A nanobody against a gonococcal KfrB domain

A tyrosine on a strand of the KfrB domain-containing protein from Neisseria gonorrhoeae marks this site, offering a broad ring beside a proline-cysteine-proline stretch. No binding was measured; all structures and outcomes here come from computational prediction.

Target: MEAEKQRVLVLNKQHLFETEKDGKWITQAVKPAPANMKPGIYLLHTAKSPQDSVRYEGQIVFQNDSYVYQKTRQSIVTYPCPLSAPVPSVGEVV

Starting nanobody: EVQLVESGGGLVQAGGSLRLSCAASGSISSAHAVGWYRQAPGKQRVVVASINSGGITYYSNSVKGRFTISRDNAKNTVYLQMNSLKPEDTAVYYCWLLSRGLTLYWGQGTQVTVSS

In silico complex, binder last:
């Protein structure tokens, strides 16, 4: 079974988490977008694990119960991070 | 920089138990989270269990009720107690630490093999 495609769409000051089913994007959650998050599409399913001991700089664009997603210059990096204590928050540049 | 060394892996029959240990060179109490990955042959590395700085735990559905993560902050050590082991638990297990600056560290891993 192929991995489910997931994205964040930032549009009209809204942060839309979407998943793809049968060729269609379906909105799963909507939250206000942080003011410093650029409108556009962030393809979460393209995220890569970080290299060991390497620090990446970029903005946090999404978090779920297990992972945090950071947009770097040209890619998305994902980190294991339990939901109940999410620091940094979505929109924070680290 | 944090170095992590896993131990406690080995060969065990299905239904058996193992306890993995992970010694850290830096303070685990100051990290966002510590936890365990596993990687079976030919598969992607996946999160098995984690514990954050506030003590909140996470377990993947495949290990809930069978595995327990814990930590000893004074010893800078993370543990994974694995009970009721199944052949599908066979993998290399990696301890990981996520720093507050989002630097991820992991060790070389320890092999767990569960025979039927």
């Amino acid at each position: 079974m192929e991995a489910e495609k997931q994205r964040v769409l930032v549009l009209n000051k809204q942060h839309l988490f979407e998943t793809e089913k049968d060729g269609k994007w379906i909105t799963q959650a909507v939250k206000p977008a942080p003011a410093n998050m650029k409108p556009g599409i962030y393809l979460l399913h393209t995220a890569k694990s970080p290299q060991d001991s390497v620090r990446y700089e970029g903005q946090i664009v999404f978090q779920n119960d297990s992972y945090v997603y950071q947009k770097t210059r040209q890619s998305i990096v994902t980190y294991p991070c339990p939901l109940s204590a999410p620091v940094p928050s979505v929109g924070e540049v680290v | 920089e944090v170095q992590l060394v896993e131990s406690g892996g080995g060969l065990v029959q299905a239904g058996g138990s193992l306890r993995l240990s992970c010694a850290a060179s830096g303070s685990i109490s100051s990290a966002h989270a510590v936890g365990w990955y596993r990687q079976a042959p030919g598969k992607q590395r996946v999160v098995v269990a984690s514990i954050n700085s506030g003590g909140i735990t996470y377990y993947s559905n495949s290990v809930k009720g069978r595995f327990t993560i814990s930590r000893d902050n004074a010893k800078n050590t993370v543990y994974l107690q694995m009970n009721s082991l199944k052949p599908e638990d066979t993998a290399v297990y990696y301890c990981w630490l996520l720093s507050r600056g989002l630097t991820l560290y992991w060790g070389q891993g320890t092999q767990v093999t569960v025979s039927s």

Numbering is sequential along each chain, with no antibody scheme. That tyrosine is target Tyr79, covered at the start by Leu98 and Leu102 of the nanobody's CDR3 loop. Nanobody Leu104 makes a backbone hydrogen bond with target Ser53, while CDR1 and CDR2 lie near target Pro82. Each trial mutates the current lead, initially the starting nanobody, and is compared with it.

Gly101Pro + Tyr105Gln, both in CDR3, gives a large predicted gain and becomes the current lead. Proline packs against target Arg55, which glycine only grazed, and may also stiffen the loop. Glutamine keeps the tyrosine's contact with target Ser53.

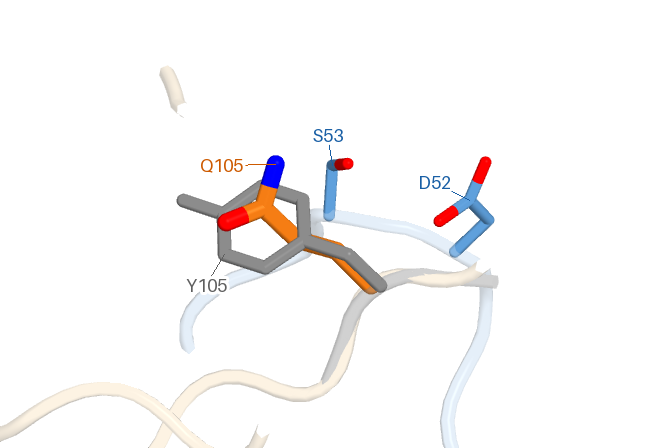
Tyr105Gln beside target Asp52 and Ser53, with the old side chain gray, the new one orange and target residues blue. Throughout, dashed lines are the polar contacts of just the one model drawn; the discussion ignores those that don't recur across predictions.

Tyr58Phe + Leu98Ala is predicted to bind far worse, with no reliable placement on the target. CDR2's Tyr58, which lay against target Ser66 and Pro82, loses only its hydroxyl. Alanine removes most of the side chain covering target Tyr79 and Cys81, plausibly the greater damage.

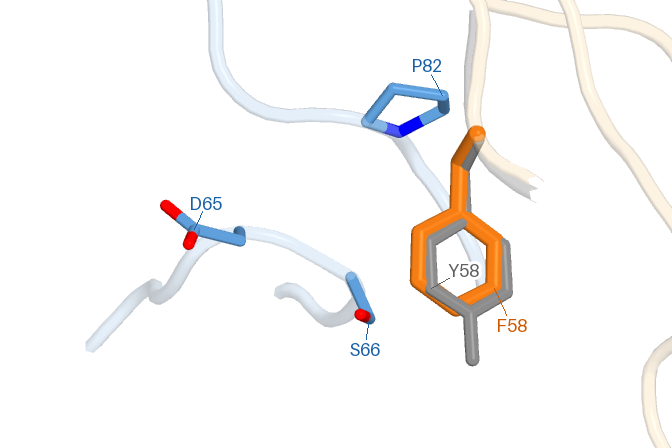
Tyr58Phe, overlaid on the earlier pose, near target Asp65, Ser66 and Pro82.

His32Tyr + Leu102Phe is predicted to weaken binding. In CDR1, tyrosine meets target Pro88 as histidine did. Phenylalanine keeps target Tyr79 and Val94 and trades Gln70 for Val68 and Pro88. Nanobody Glu1 also comes near target Asp52, where like charges may repel.

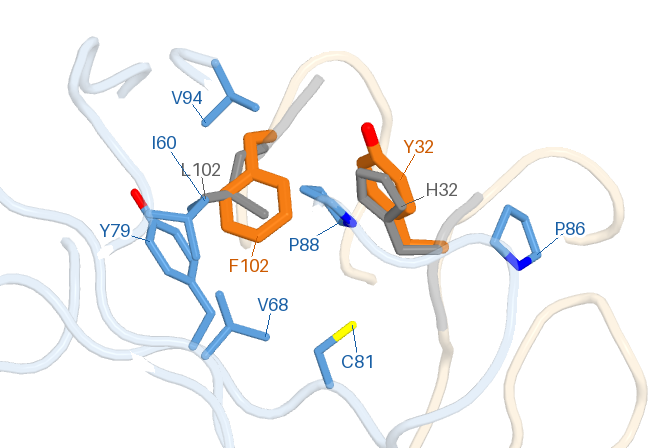
Leu102Phe and His32Tyr among target Val68, Tyr79, Pro88 and Val94.

Ala33Met + Ser50Ile + Trp96Met lowers predicted affinity. Met33 adds target Pro82 to alanine's Cys81 contact, and Ile50 stays on Pro82. Met96, however, gives up the tryptophan's hold on target Pro80, suggesting that a flexible chain replaces that flat ring poorly.

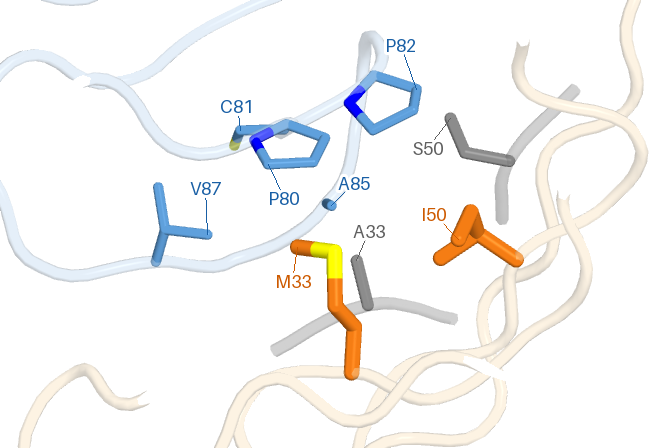
Ala33Met and Ser50Ile near target Cys81 and Pro82.

With Thr103Ile + Gln105His, predicted affinity is higher, and this becomes the current lead. Isoleucine keeps target Ser53 and extends to Arg55, whose long carbon chain can accept a hydrophobic neighbor. Histidine adds a hydrogen bond to target Ser53. Either or both could account for the gain.

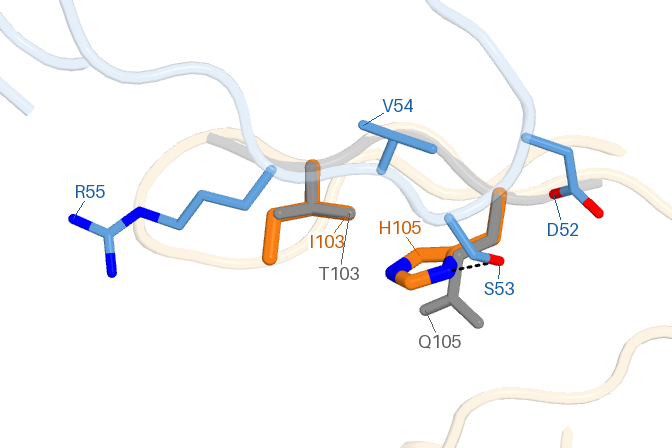
Thr103Ile and Gln105His beside target Ser53 and Arg55.

Asn52Trp + Ile56Met + Leu98Tyr brings a large predicted loss and leaves the binding pose uncertain. The original residues sat against target Pro82, Leu83 and the Tyr79/Cys81 pair, respectively. The new rings may be too bulky for those places.

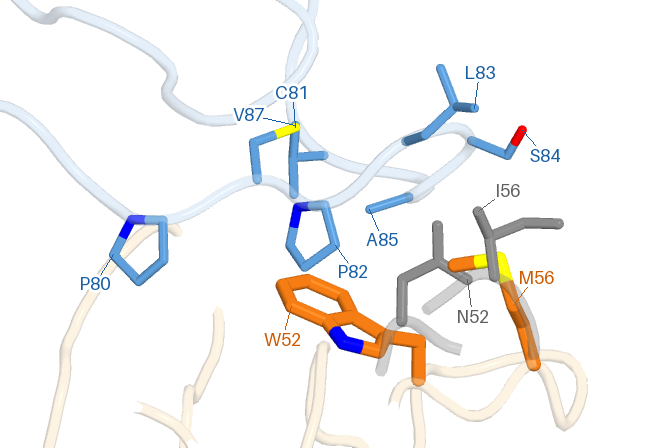
Asn52Trp and Ile56Met near target Pro82 and Leu83.

Ser50Leu + Thr57Leu + Leu102Tyr is predicted to weaken binding sharply. Position 50 shifts from target Pro82 to Leu83, while 57 makes no lasting contact either way. Tyr102 leaves target Tyr79 and Val94 for Pro88, and nanobody Leu98 loses target Cys81, suggesting a disturbed hydrophobic center.

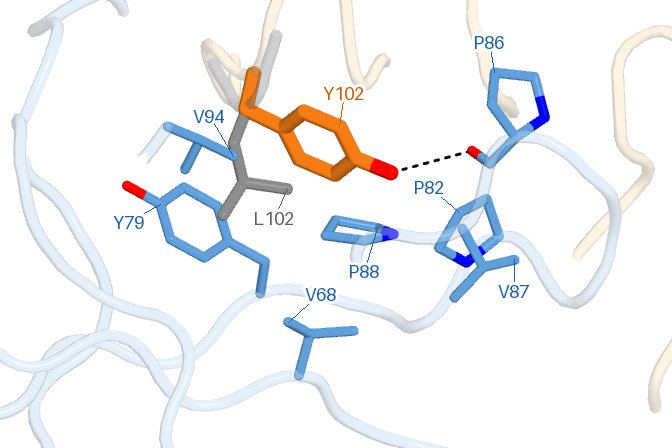
Leu102Tyr near target Tyr79, Pro88 and Val94.

Predicted affinity is much lower with Ile51Asn + Leu98Phe + Ile103Leu. Phe98 retains target Tyr79 and Cys81, Leu103 adds target Val54 to Ser53 and Arg55, and Asn51 loses only a glancing contact with target Pro82. These contacts do not explain the drop.

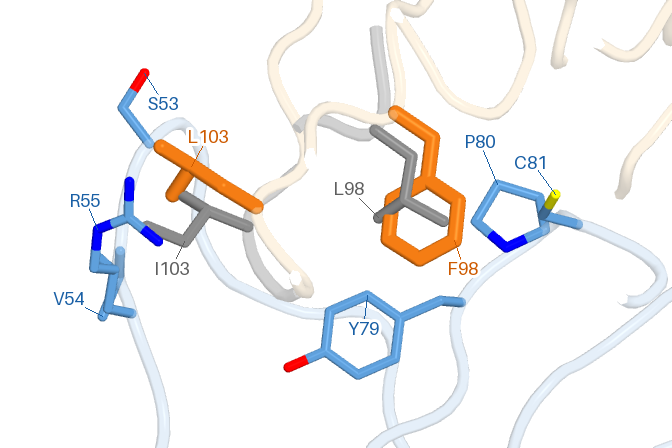
Ile103Leu and Leu98Phe near target Val54, Arg55, Tyr79 and Cys81.

Ser50Lys + Ile56Phe is predicted to bind worse. Lysine trades serine's contact with target Pro82 for Leu83 and hydrogen bonds to the backbone of Asp65, Ser66 and Cys81. Phe56 stays on target Leu83. Nanobody Leu98 and Leu102 lose target Cys81 and Val94, respectively, so a bulkier CDR2 may shift CDR3's packing.

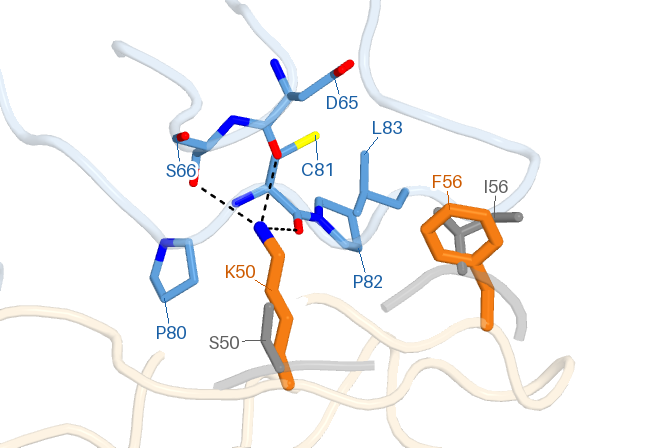
Ser50Lys and Ile56Phe near target Asp65, Ser66, Cys81 and Leu83.

His32Leu + Leu102Phe yields a predicted loss. Leu32 touches target Pro86 but cannot make histidine's hydrogen bond to its backbone, and it loses Val87. Phe102 adds target Val68 and Pro88, yet the wider coverage brings no net benefit.

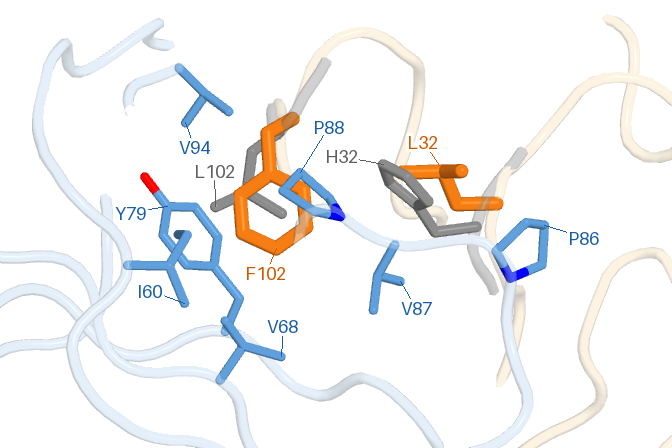
Leu102Phe and His32Leu near target Val68, Tyr79, Pro86 and Val87.

For Ser53Gly + Ile103Leu, predicted affinity is lower. The nanobody's own Ser53 only brushed target Pro86, and glycine makes no lasting contact. Leu103 again adds target Val54, while nanobody Trp106 loses target Gln51. Isoleucine's branching near the backbone may better suit this stretch of CDR3.

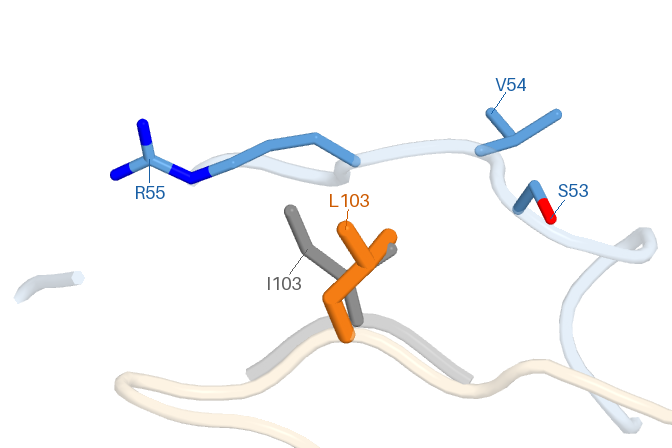
Ile103Leu against target Ser53, Val54 and Arg55.

His32Tyr + Pro101Met is predicted to weaken binding. Tyrosine spreads across target Pro86, Val87 and Pro88 but forfeits histidine's hydrogen bond to Pro86. Methionine, though longer than proline, scarcely reaches target Arg55, suggesting that shape matters more than length at 101.

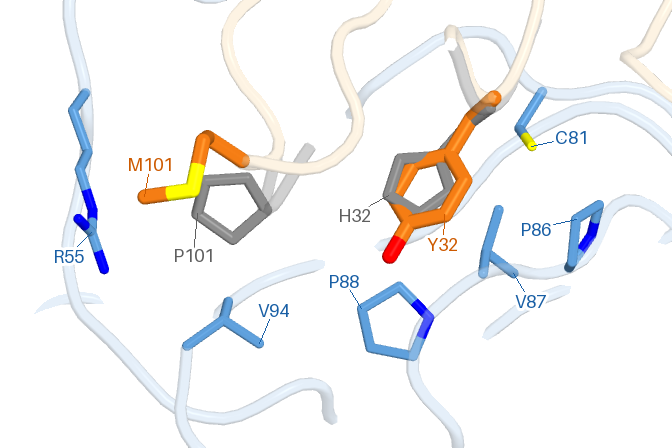
His32Tyr and Pro101Met near target Arg55, Pro86, Val87 and Pro88.

A predicted loss follows Ala33Leu + Ile51Thr. Leu33 meets target Cys81 and Ala85 instead of Pro82, and Thr51 drops isoleucine's faint Pro82 contact. As with Met33, nanobody Val47 comes off target Tyr67, so extra bulk may hold the surfaces apart.

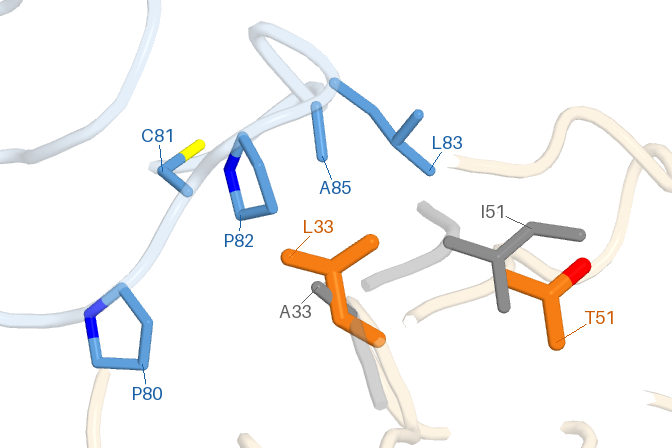
Ala33Leu and Ile51Thr near target Cys81, Pro82 and Ala85.

Ser50Gly + Ile56Gly + Tyr58Leu is predicted to strengthen binding and becomes the current lead. Both glycines only skim target Pro82, where Ser50 packed against it and Ile56 against Leu83. Leu58 keeps target Ser66 and adds Pro82. A slimmer CDR2 may fit more easily around this rigid proline.

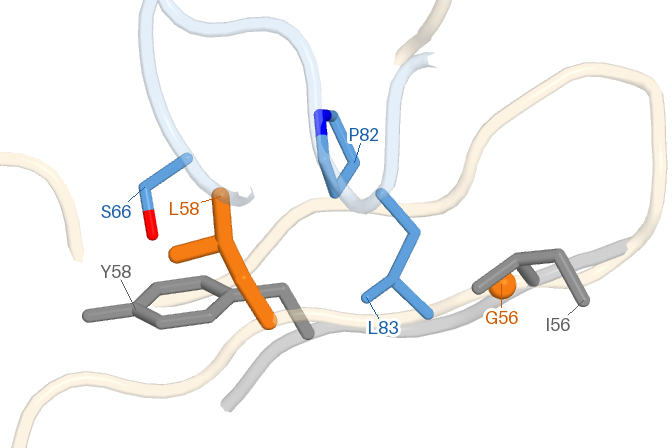
Tyr58Leu and Ile56Gly near target Ser66, Pro82 and Leu83.

Leu102Trp + Leu104Phe is predicted to bind much worse. Both rings keep the leucines' contacts, including the backbone hydrogen bond from 104 to target Ser53. Trp102 adds target Val68 and Phe104 adds Tyr79, but nanobody His32 loses target Val87. Crowding is a possible cause.

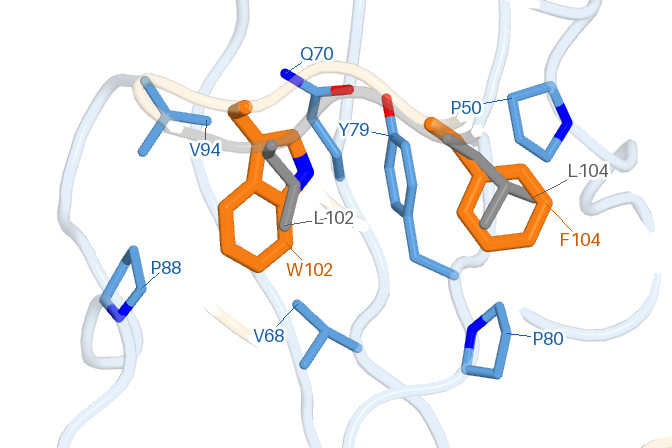
Leu104Phe and Leu102Trp around target Pro50, Val68, Tyr79 and Pro80.

Pro101Gly + His105Tyr, which restores two starting residues, produces a large predicted loss. Glycine all but loses target Arg55, and tyrosine rests on target Ser53 without histidine's hydrogen bond. Together with the first trial, this shows that the pair matters in the predictions, without separating their contributions.

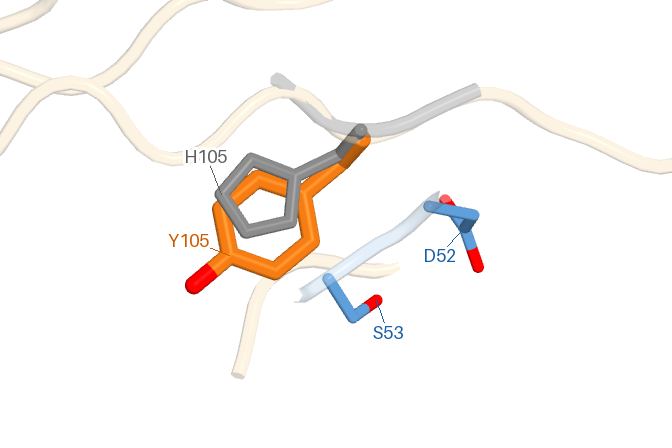
His105Tyr beside target Asp52 and Ser53.

With His32Tyr + Leu102Phe + His105Tyr, predicted affinity is far lower. Tyr32 adds target Pro86 and Pro88, Phe102 adds target Ile60 and Val68, and Tyr105 loses the hydrogen bond to target Ser53. The first two mutations cost less in an earlier lead, hinting that Tyr105 adds harm.

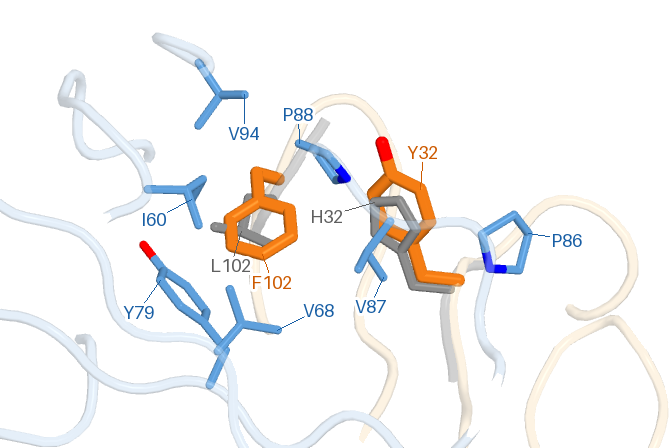
Leu102Phe and His32Tyr among target Ile60, Val68, Pro86 and Pro88.

Leu98Trp + Arg100Lys + Leu104Tyr gives a large predicted loss and no dependable pose. Arg100 was only marginally in touch with target Val87. The leucines covered target Tyr79 and Cys81 (from 98) and Pro50 and Pro80 (from 104), where large rings may not fit.

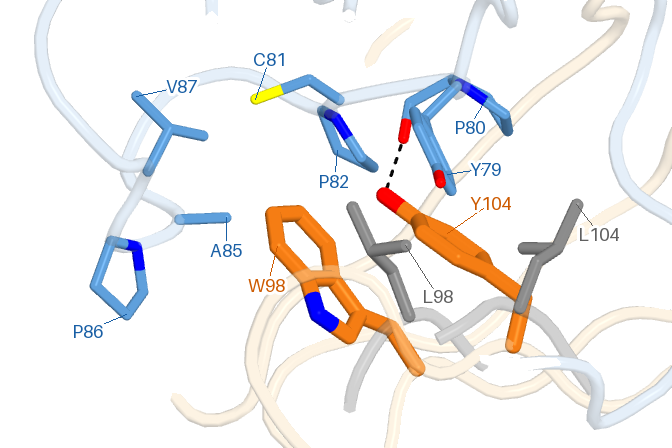
Leu104Tyr and Leu98Trp near target Tyr79, Pro80 and Cys81.

The best design overall carries Ser50Gly + Ile56Gly + Tyr58Leu + Gly101Pro + Thr103Ile + Tyr105His. It is predicted to bind far better than the start, with a confidently modelled interface.

Final nanobody: EVQLVESGGGLVQAGGSLRLSCAASGSISSAHAVGWYRQAPGKQRVVVAGINSGGGTLYSNSVKGRFTISRDNAKNTVYLQMNSLKPEDTAVYYCWLLSRPLILHWGQGTQVTVSS

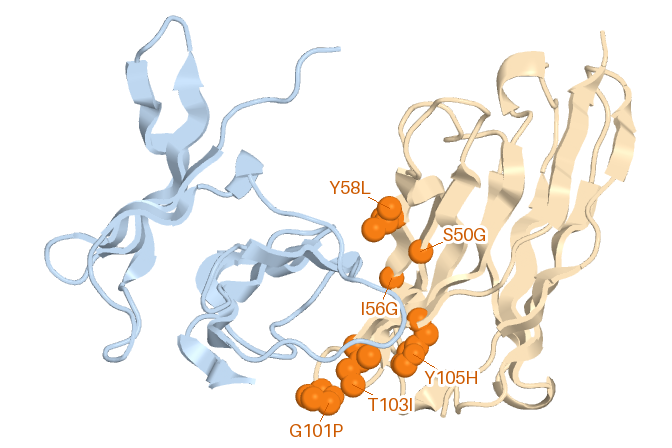
The final complex, with the target pale blue, the nanobody pale orange and side chains that differ from the start as orange spheres.

The predictions favor a close hydrophobic fit over target Tyr79, Pro80 and Cys81, supplied by nanobody Leu98, Leu102, Leu104 and Trp96. Every variant replacing one of those leucines with an aromatic is predicted to bind worse, even when it touches more of the target, as is the variant with Ala98. Along the target's Pro50 to Arg55 loop, they favor a rigid Pro101 and a branched Ile103 against Arg55, and His105 hydrogen bonding to Ser53. The backbone hydrogen bonds from nanobody Leu104 to target Ser53 and from Trp106 to target Asp52 remain from the start.

Around target Pro82, the predictions favor small residues: nanobody Ala33, Gly50 and Gly56, with Leu58 packing alongside, Asn52 bonding to the target backbone and His32 kept against target Val87. They disfavor bulk at 33, 50 and 56 and tyrosine at 105. Because every trial combined mutations, these preferences are inferred from patterns, with no single substitution isolated.